# An antibody Fv against a yeast glutaredoxin domain

The starting design was an antibody Fv set against a glutaredoxin domain-containing protein from Saccharomycetaceae. All structures and outcomes here are computed predictions, untested by experiment.

Target: MVSQETINHVKDLINEKDVFVASKSYCPYSKAALNTLFTELNVPTSKALVLQVNQLPEGSDIQDALLELTGQRTVPNIYIKGKHIGGNDDLQILKQSGKLEKLLEGILE

Starting design: VH: EVQLVESGGGLVQPGGSLRLSCAASEFTLSFYYMSWVRQAPGKGLEWVSVIEDDRSTYYADSVKGRFTISRDSSKNTLYLQMNSLRAEDTAVYYCARHHESFAFDYWGQGTLVTVSS VL: DIQMTQPPSPLFASVGDRVTITCRASQSINKYLAWYQQKPGKAPKLLIYKTIILHSGVPSRFSGSGSETEFTLTISSLQPDDFATYYCQQHRGIITTFGQGTKVEIK

Numbering is sequential along each chain. Binder residues are labelled heavy or light; unlabelled residues are the target's.

In CDR-H1, heavy Phe31 rested on Tyr26, and heavy Tyr32 on Pro28 and Tyr29. Heavy Asp53 in CDR-H2 paired with Lys24. From CDR-H3, heavy Glu100 hydrogen-bonded to the backbone of Asn88 and Asp89, while heavy Phe102 lay against Thr74. Light Lys50 formed salt bridges with Asp89 and Asp90. Each trial was compared with the incumbent, the best design up to that point.

## Trial 1

Heavy L29Y, H99R and E100D left predicted affinity about unchanged. Heavy Asp100 kept the backbone hydrogen bonds of the longer glutamate. Heavy Arg99 gained a salt bridge to Asp89, but light Lys50 lost its own, perhaps an even exchange. The incumbent stayed.

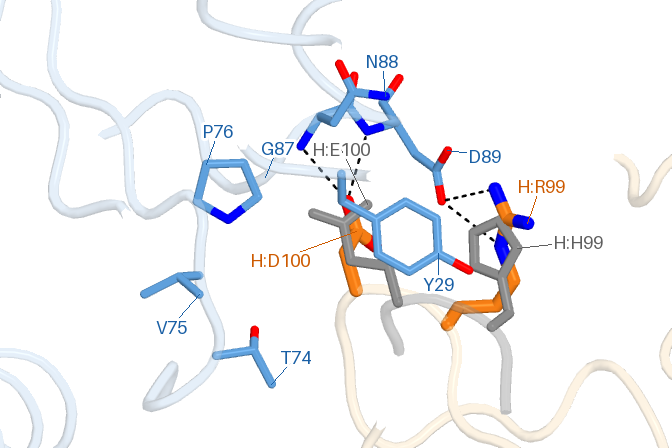
Heavy E100D and H99R near target Tyr29, Asn88 and Asp89, with old side chains gray, new ones orange and target residues blue. Each close-up shows one of several predicted models, with close polar atoms joined by dashes; some don't hold up in repeat predictions, and the text doesn't count them.

## Trial 2

With heavy R97Y, heavy E100M and light K50N, the design was predicted to bind far more weakly. No reliable pose emerged. Methionine cannot match a carboxylate's hydrogen bonding, and asparagine cannot form salt bridges, so the hold on Asp89 plausibly suffered from both chains.

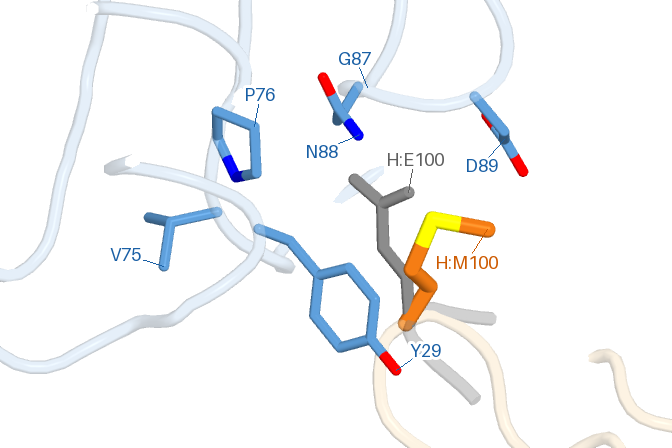
Heavy E100M, laid onto the earlier pose, near target Tyr29, Asn88 and Asp89.

## Trial 3

Heavy F31E scored level with the incumbent and was not adopted. The glutamate still lay against Tyr26 and also reached Pro28, although heavy Asp53 let go of Tyr26. An aromatic ring appeared dispensable here.

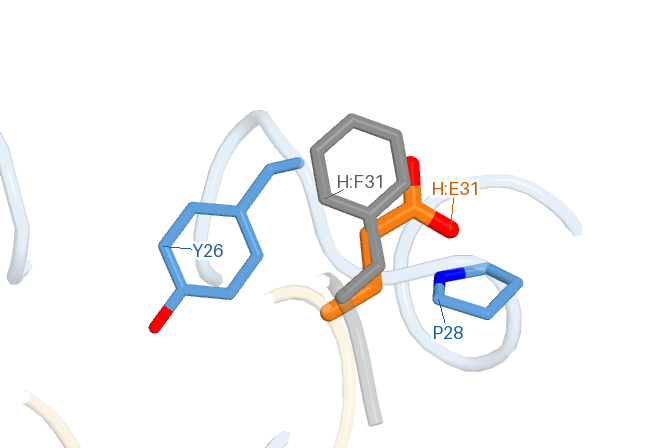
Heavy F31E beside target Tyr26 and Pro28.

## Trial 4

Heavy E100R with light K50D gave a far lower predicted affinity, and the complex could not be modelled with confidence. Arginine might seem a good partner for Asp89, but the glutamate had been bonding to backbone, probably as an acceptor, a role arginine cannot fill. Light Asp50 also put negative charge where lysine had paired with Asp89 and Asp90.

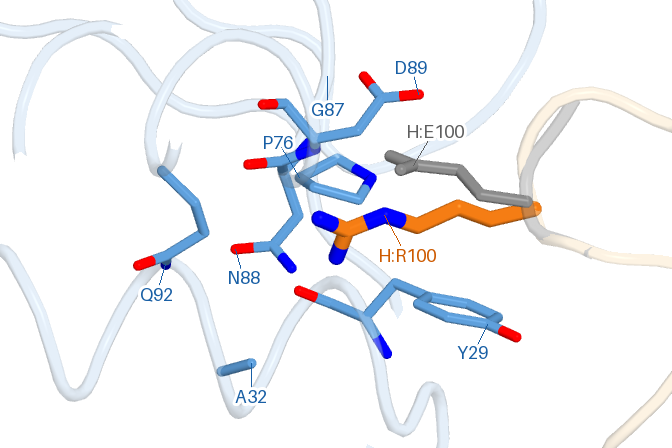
Heavy E100R, superposed on the earlier pose, near target Tyr29, Asn88 and Asp89.

## Trial 5

Heavy H99N was predicted to bind more tightly and became the incumbent. The histidine had only grazed Tyr29 and Asp89, and the asparagine merely brushed Tyr29. Nearby, however, heavy Ser101 gained a hydrogen bond to Asp89, suggesting that the smaller residue helped indirectly by letting CDR-H3 settle.

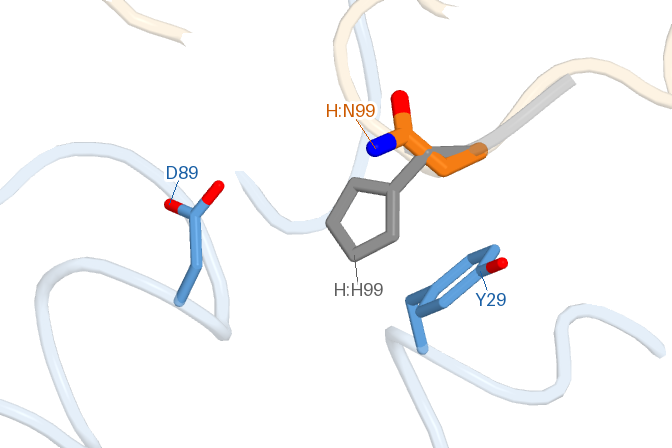
Heavy H99N near target Tyr29 and Asp89.

## Trial 6

Heavy D53E, light Y49D and light I53L together scored far below the incumbent. Heavy Glu53 preserved the contacts with Lys24 and Tyr26. Light Asp49, however, replaced a framework ring packed on Asp89 with a like charge, and light Leu53 largely lost hold of Ile93. The bond from heavy Ser101 also disappeared. Repulsion was a likely contributor.

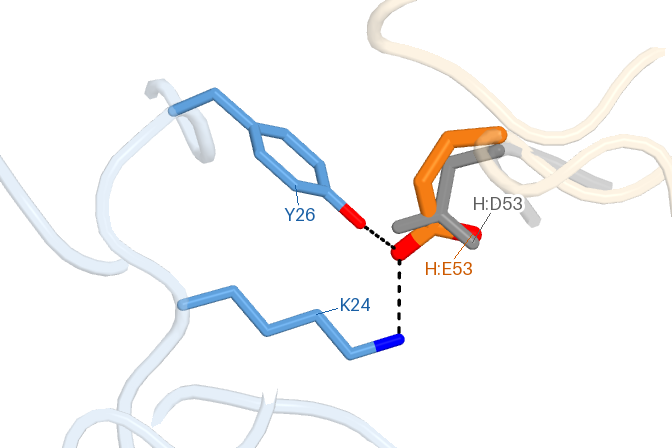
Heavy D53E beside target Lys24 and Tyr26.

## Trial 7

Heavy Y33W and F102L were predicted to stabilize the complex, and both were carried forward. Heavy Tyr33 had made no lasting contact, whereas the larger tryptophan reached Arg73; an indole offers a broad face for an arginine to lie on. Heavy Leu102 maintained the packing on Thr74, and heavy Glu52 gained a salt bridge to Arg73.

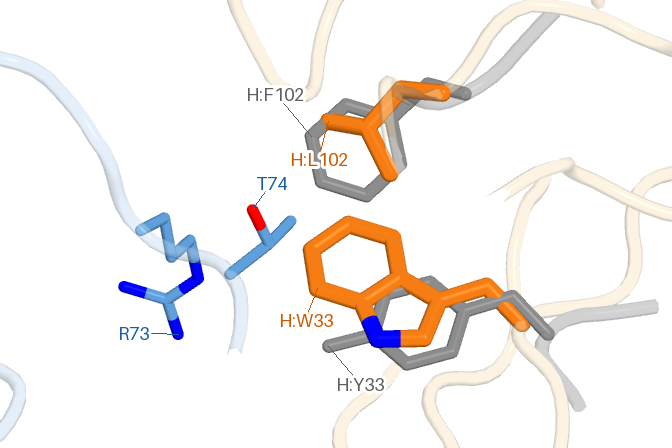
Heavy F102L and Y33W beside target Arg73 and Thr74.

## Trial 8

Heavy D54S, heavy S56N and light N30Q raised predicted affinity, giving a new incumbent. Heavy Asn56 hydrogen-bonded to Ser60 and Arg73, where the shorter serine had made no stable contact. Heavy Ser54 and light Gln30 stayed clear of the target. Heavy Glu52 added bonds to Lys24 and Gln63, while heavy Asp53 released Tyr26. This richer polar network may explain the gain, though no substitution was isolated.

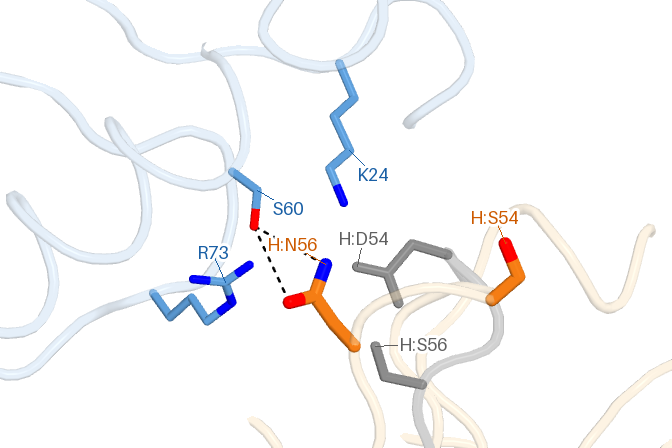
Heavy S56N and D54S near target Lys24, Ser60 and Arg73.

## Trial 9

Heavy L102I alone was predicted to bind far worse. The isoleucine lost Thr74 and the pose shifted, separating heavy Asp53 from Lys24 and heavy Glu100 from Asn88. Unlike leucine or phenylalanine, isoleucine branches right beside the backbone, a shape this loop may not accommodate.

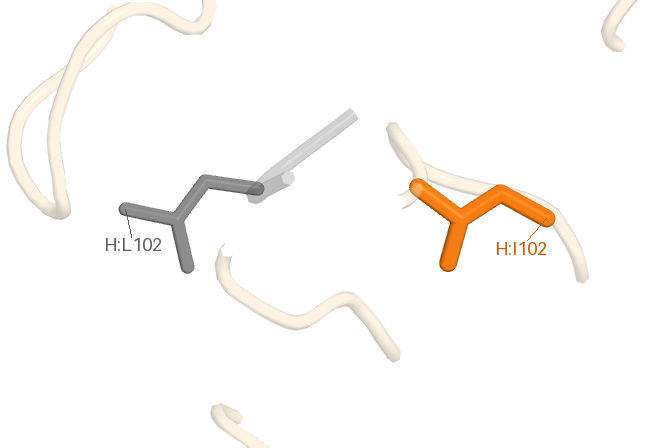
Heavy L102I, with the old binder laid onto the new pose and no target residue close enough to draw.

## Trial 10

Predicted affinity fell sharply with heavy E100S and D105S. Heavy Ser100 still touched Tyr29 and bonded to Thr74 through its backbone, but no longer reached Asn88 or Asp89. Heavy Asp105 had only skimmed Tyr29, so the shortening at heavy position 100 seemed the likelier cause.

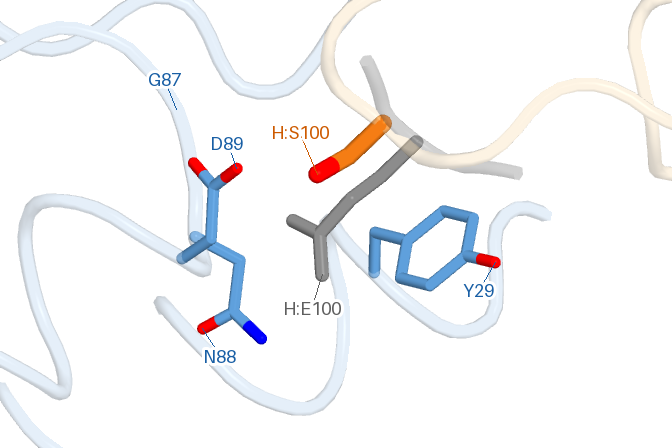
Heavy E100S near target Tyr29, Asn88 and Asp89.

## Trial 11

Heavy W33T was predicted to bind more weakly. The tryptophan had by now covered both Arg73 and Thr74, and the small threonine reached neither. Hydrogen bonds from heavy Glu52 to Gln63 and heavy Ser101 to Asp89 also vanished. Made alone, this substitution showed that the tryptophan mattered in the model.

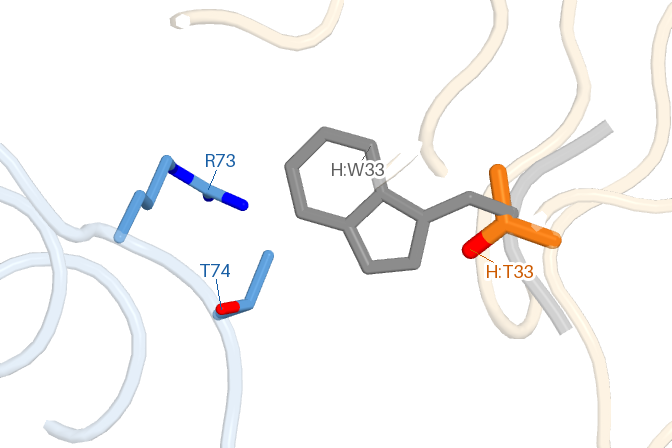
Heavy W33T near target Arg73 and Thr74.

## Trial 12

The combination of heavy Y32M, R97Y and L102M scored well below the incumbent. Heavy Met102 retained Thr74, but heavy Met32 gave up the tyrosine's packing on Pro28 and Tyr29, and heavy Tyr97 contacted nothing steadily. Heavy Glu52 lost Lys24 and Gln63. Proline and tyrosine both pack well against aromatic rings, so removing one was probably costly.

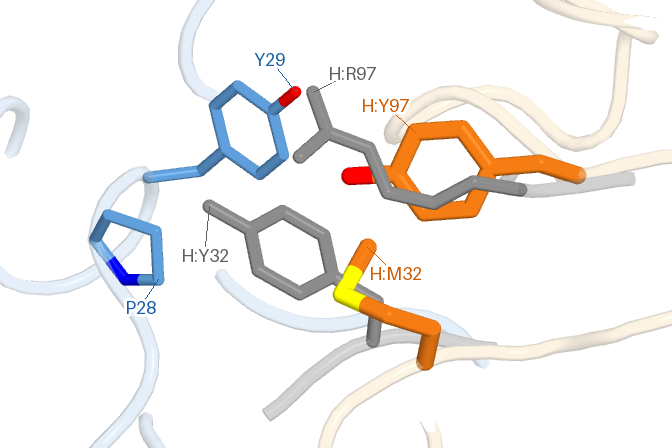
Heavy Y32M and R97Y near target Pro28 and Tyr29.

## Trial 13

Heavy E100L, light R92S and light I94F were predicted to destabilize the complex severely. The binder's placement became uncertain, leaving only the old contacts as a guide. A leucine side chain cannot hydrogen-bond to the backbone of Asn88 and Asp89, and the bulkier light Phe94 may have disturbed the isoleucine's packing on Arg73.

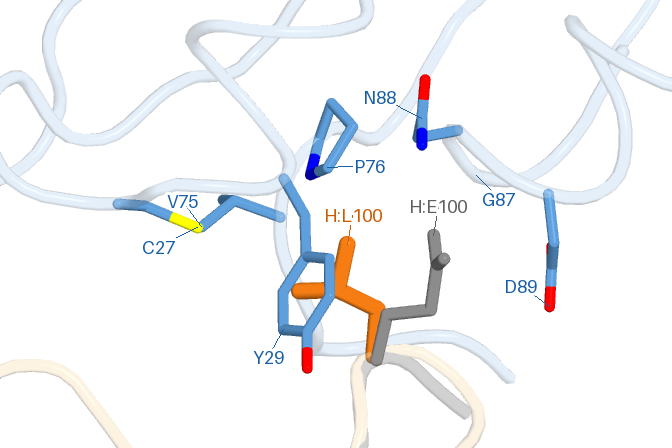
Heavy E100L, placed in the earlier pose, near target Tyr29, Asn88 and Asp89.

## Trial 14

Heavy S30D with L102Y was predicted to bind much worse. Heavy position 30 stayed marginal to Tyr26. Heavy Tyr102 kept Thr74 and added a hydrogen bond to the Arg73 backbone, while light Tyr49 replaced heavy Ser101 in bonding to Asp89. These contacts did not explain the drop.

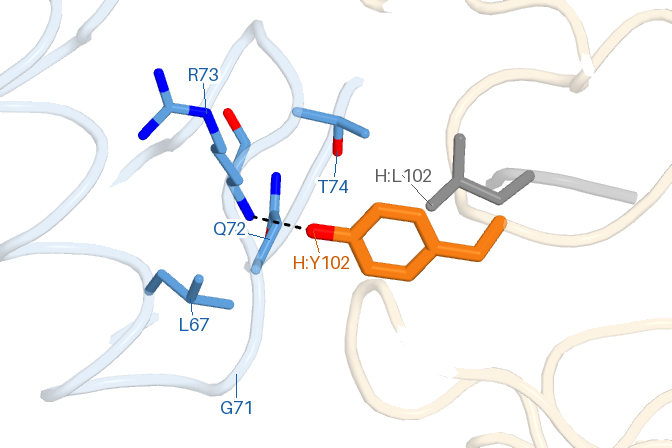
Heavy L102Y beside target Gly71, Arg73 and Thr74.

## Trial 15

For heavy F31Y, Y58E and D105A, predicted affinity was lower. Heavy Tyr31 packed just as phenylalanine had. Heavy Glu58 lost the tyrosine's hydrogen bond to Arg73 and formed no salt bridge, despite its complementary charge. Heavy Glu52 also parted from Arg73 and Gln63, and heavy Asp53 from Lys24, pointing to a disrupted CDR-H2 network.

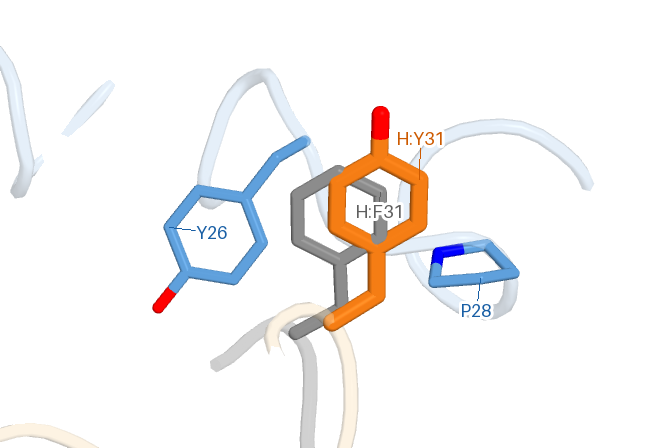
Heavy F31Y against target Tyr26 and Pro28.

## Trial 16

Heavy N56S and N99H, both reversions, scored below the incumbent. Heavy Ser56 seemed too short to keep the hydrogen bonds to Ser60 and Arg73. Heavy His99 now packed on Tyr29 and bonded to Asp89, but heavy Ser101 lost its bond there, consistent with trial 5.

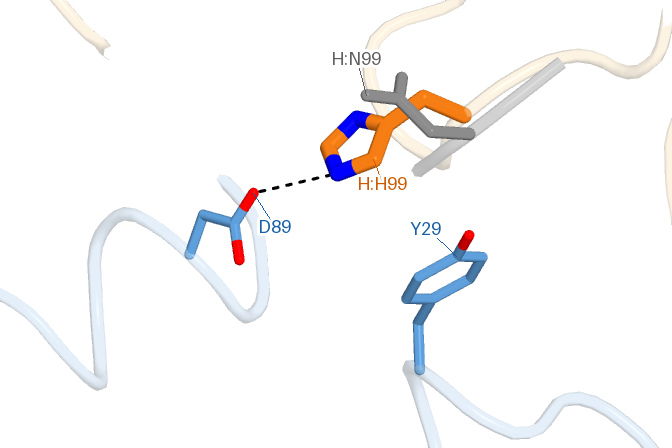
Heavy N99H beside target Tyr29 and Asp89.

## Trial 17

A design carrying heavy W33F, heavy E100G and light K31N was predicted to bind far more weakly. The pose moved. Heavy Phe33 held Thr74 but not Arg73, heavy Gly100 had no side chain to offer Asn88 and Asp89, and light Asn31 forfeited the lysine's salt bridge to Asp90.

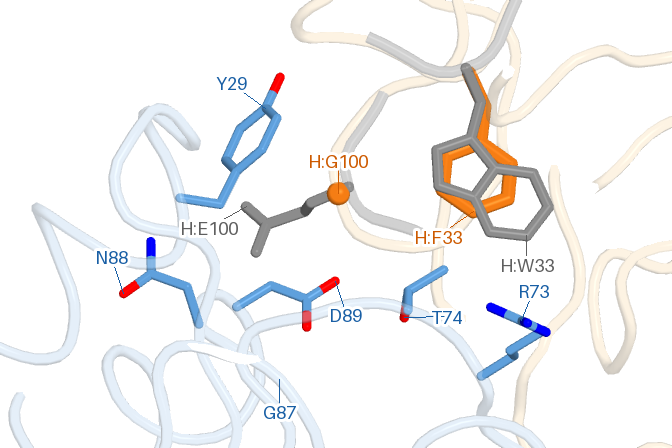
Heavy E100G and W33F near target Arg73, Thr74, Asn88 and Asp89.

## Trial 18

Heavy S30R, Y58Q and L102P lowered predicted affinity. Heavy Arg30 scarcely met Tyr26, and heavy Pro102 still packed on Thr74. Heavy Gln58 lost the bond to Arg73, as glutamate had, and heavy Ser101 released Asp89. New light-chain bonds to the Thr70 backbone apparently did not compensate.

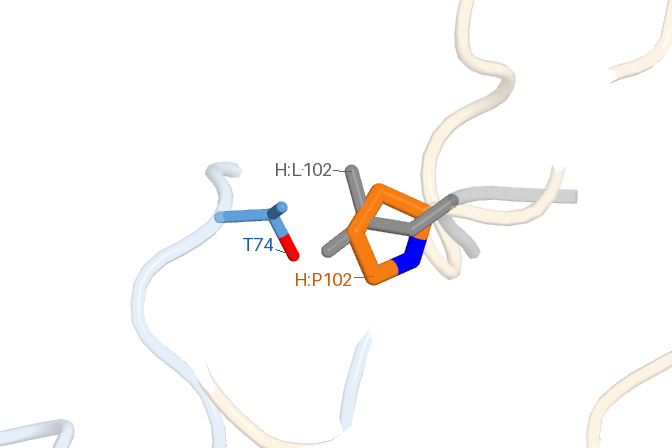
Heavy L102P against target Thr74.

## The final design

The best design came from trial 8 and scored far above the start, with a confidently predicted interface. It carried heavy Y33W, D54S, S56N, H99N and F102L, plus light N30Q.

Final design: VH: EVQLVESGGGLVQPGGSLRLSCAASEFTLSFYWMSWVRQAPGKGLEWVSVIEDSRNTYYADSVKGRFTISRDSSKNTLYLQMNSLRAEDTAVYYCARHNESLAFDYWGQGTLVTVSS VL: DIQMTQPPSPLFASVGDRVTITCRASQSIQKYLAWYQQKPGKAPKLLIYKTIILHSGVPSRFSGSGSETEFTLTISSLQPDDFATYYCQQHRGIITTFGQGTKVEIK

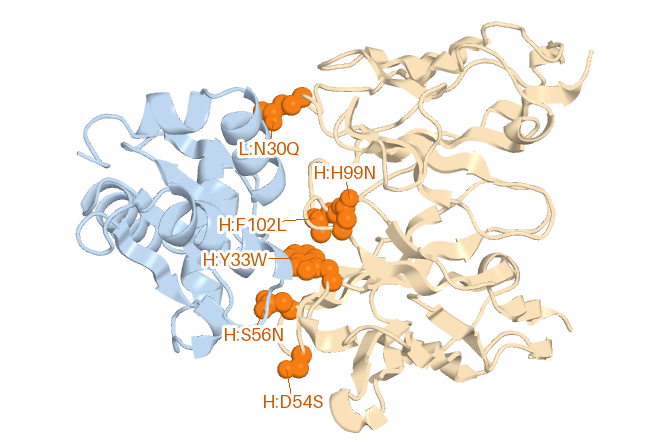
The final complex, with the target pale blue, the binder pale orange and substituted side chains as orange spheres.

## What this target wants

The predictions favored a carboxylate at heavy 100, bonded to the backbone of Asn88 and Asp89 despite the nearby negative charge. Only aspartate was tolerated as a replacement, although all replacements came with other substitutions. Around that site, the models favored asparagine at heavy 99, serine at heavy 101 and lysines at light 31 and 50, facing the acidic patch of Asp89 and Asp90.

Around Arg73 and Thr74, they favored tryptophan at heavy 33, leucine at heavy 102, asparagine at heavy 56 and tyrosine at heavy 58. Acids at heavy 52 and 53 complemented Lys24, and heavy Tyr32 covered Pro28 and Tyr29. Heavy 31 was more forgiving.

The predictions argued against isoleucine at heavy 102 and a small side chain at heavy 33. Less directly, they argued against acids at light 49 or 50 and against giving up the heavy Glu100 hydrogen bonds for a hydrophobic or oppositely charged residue.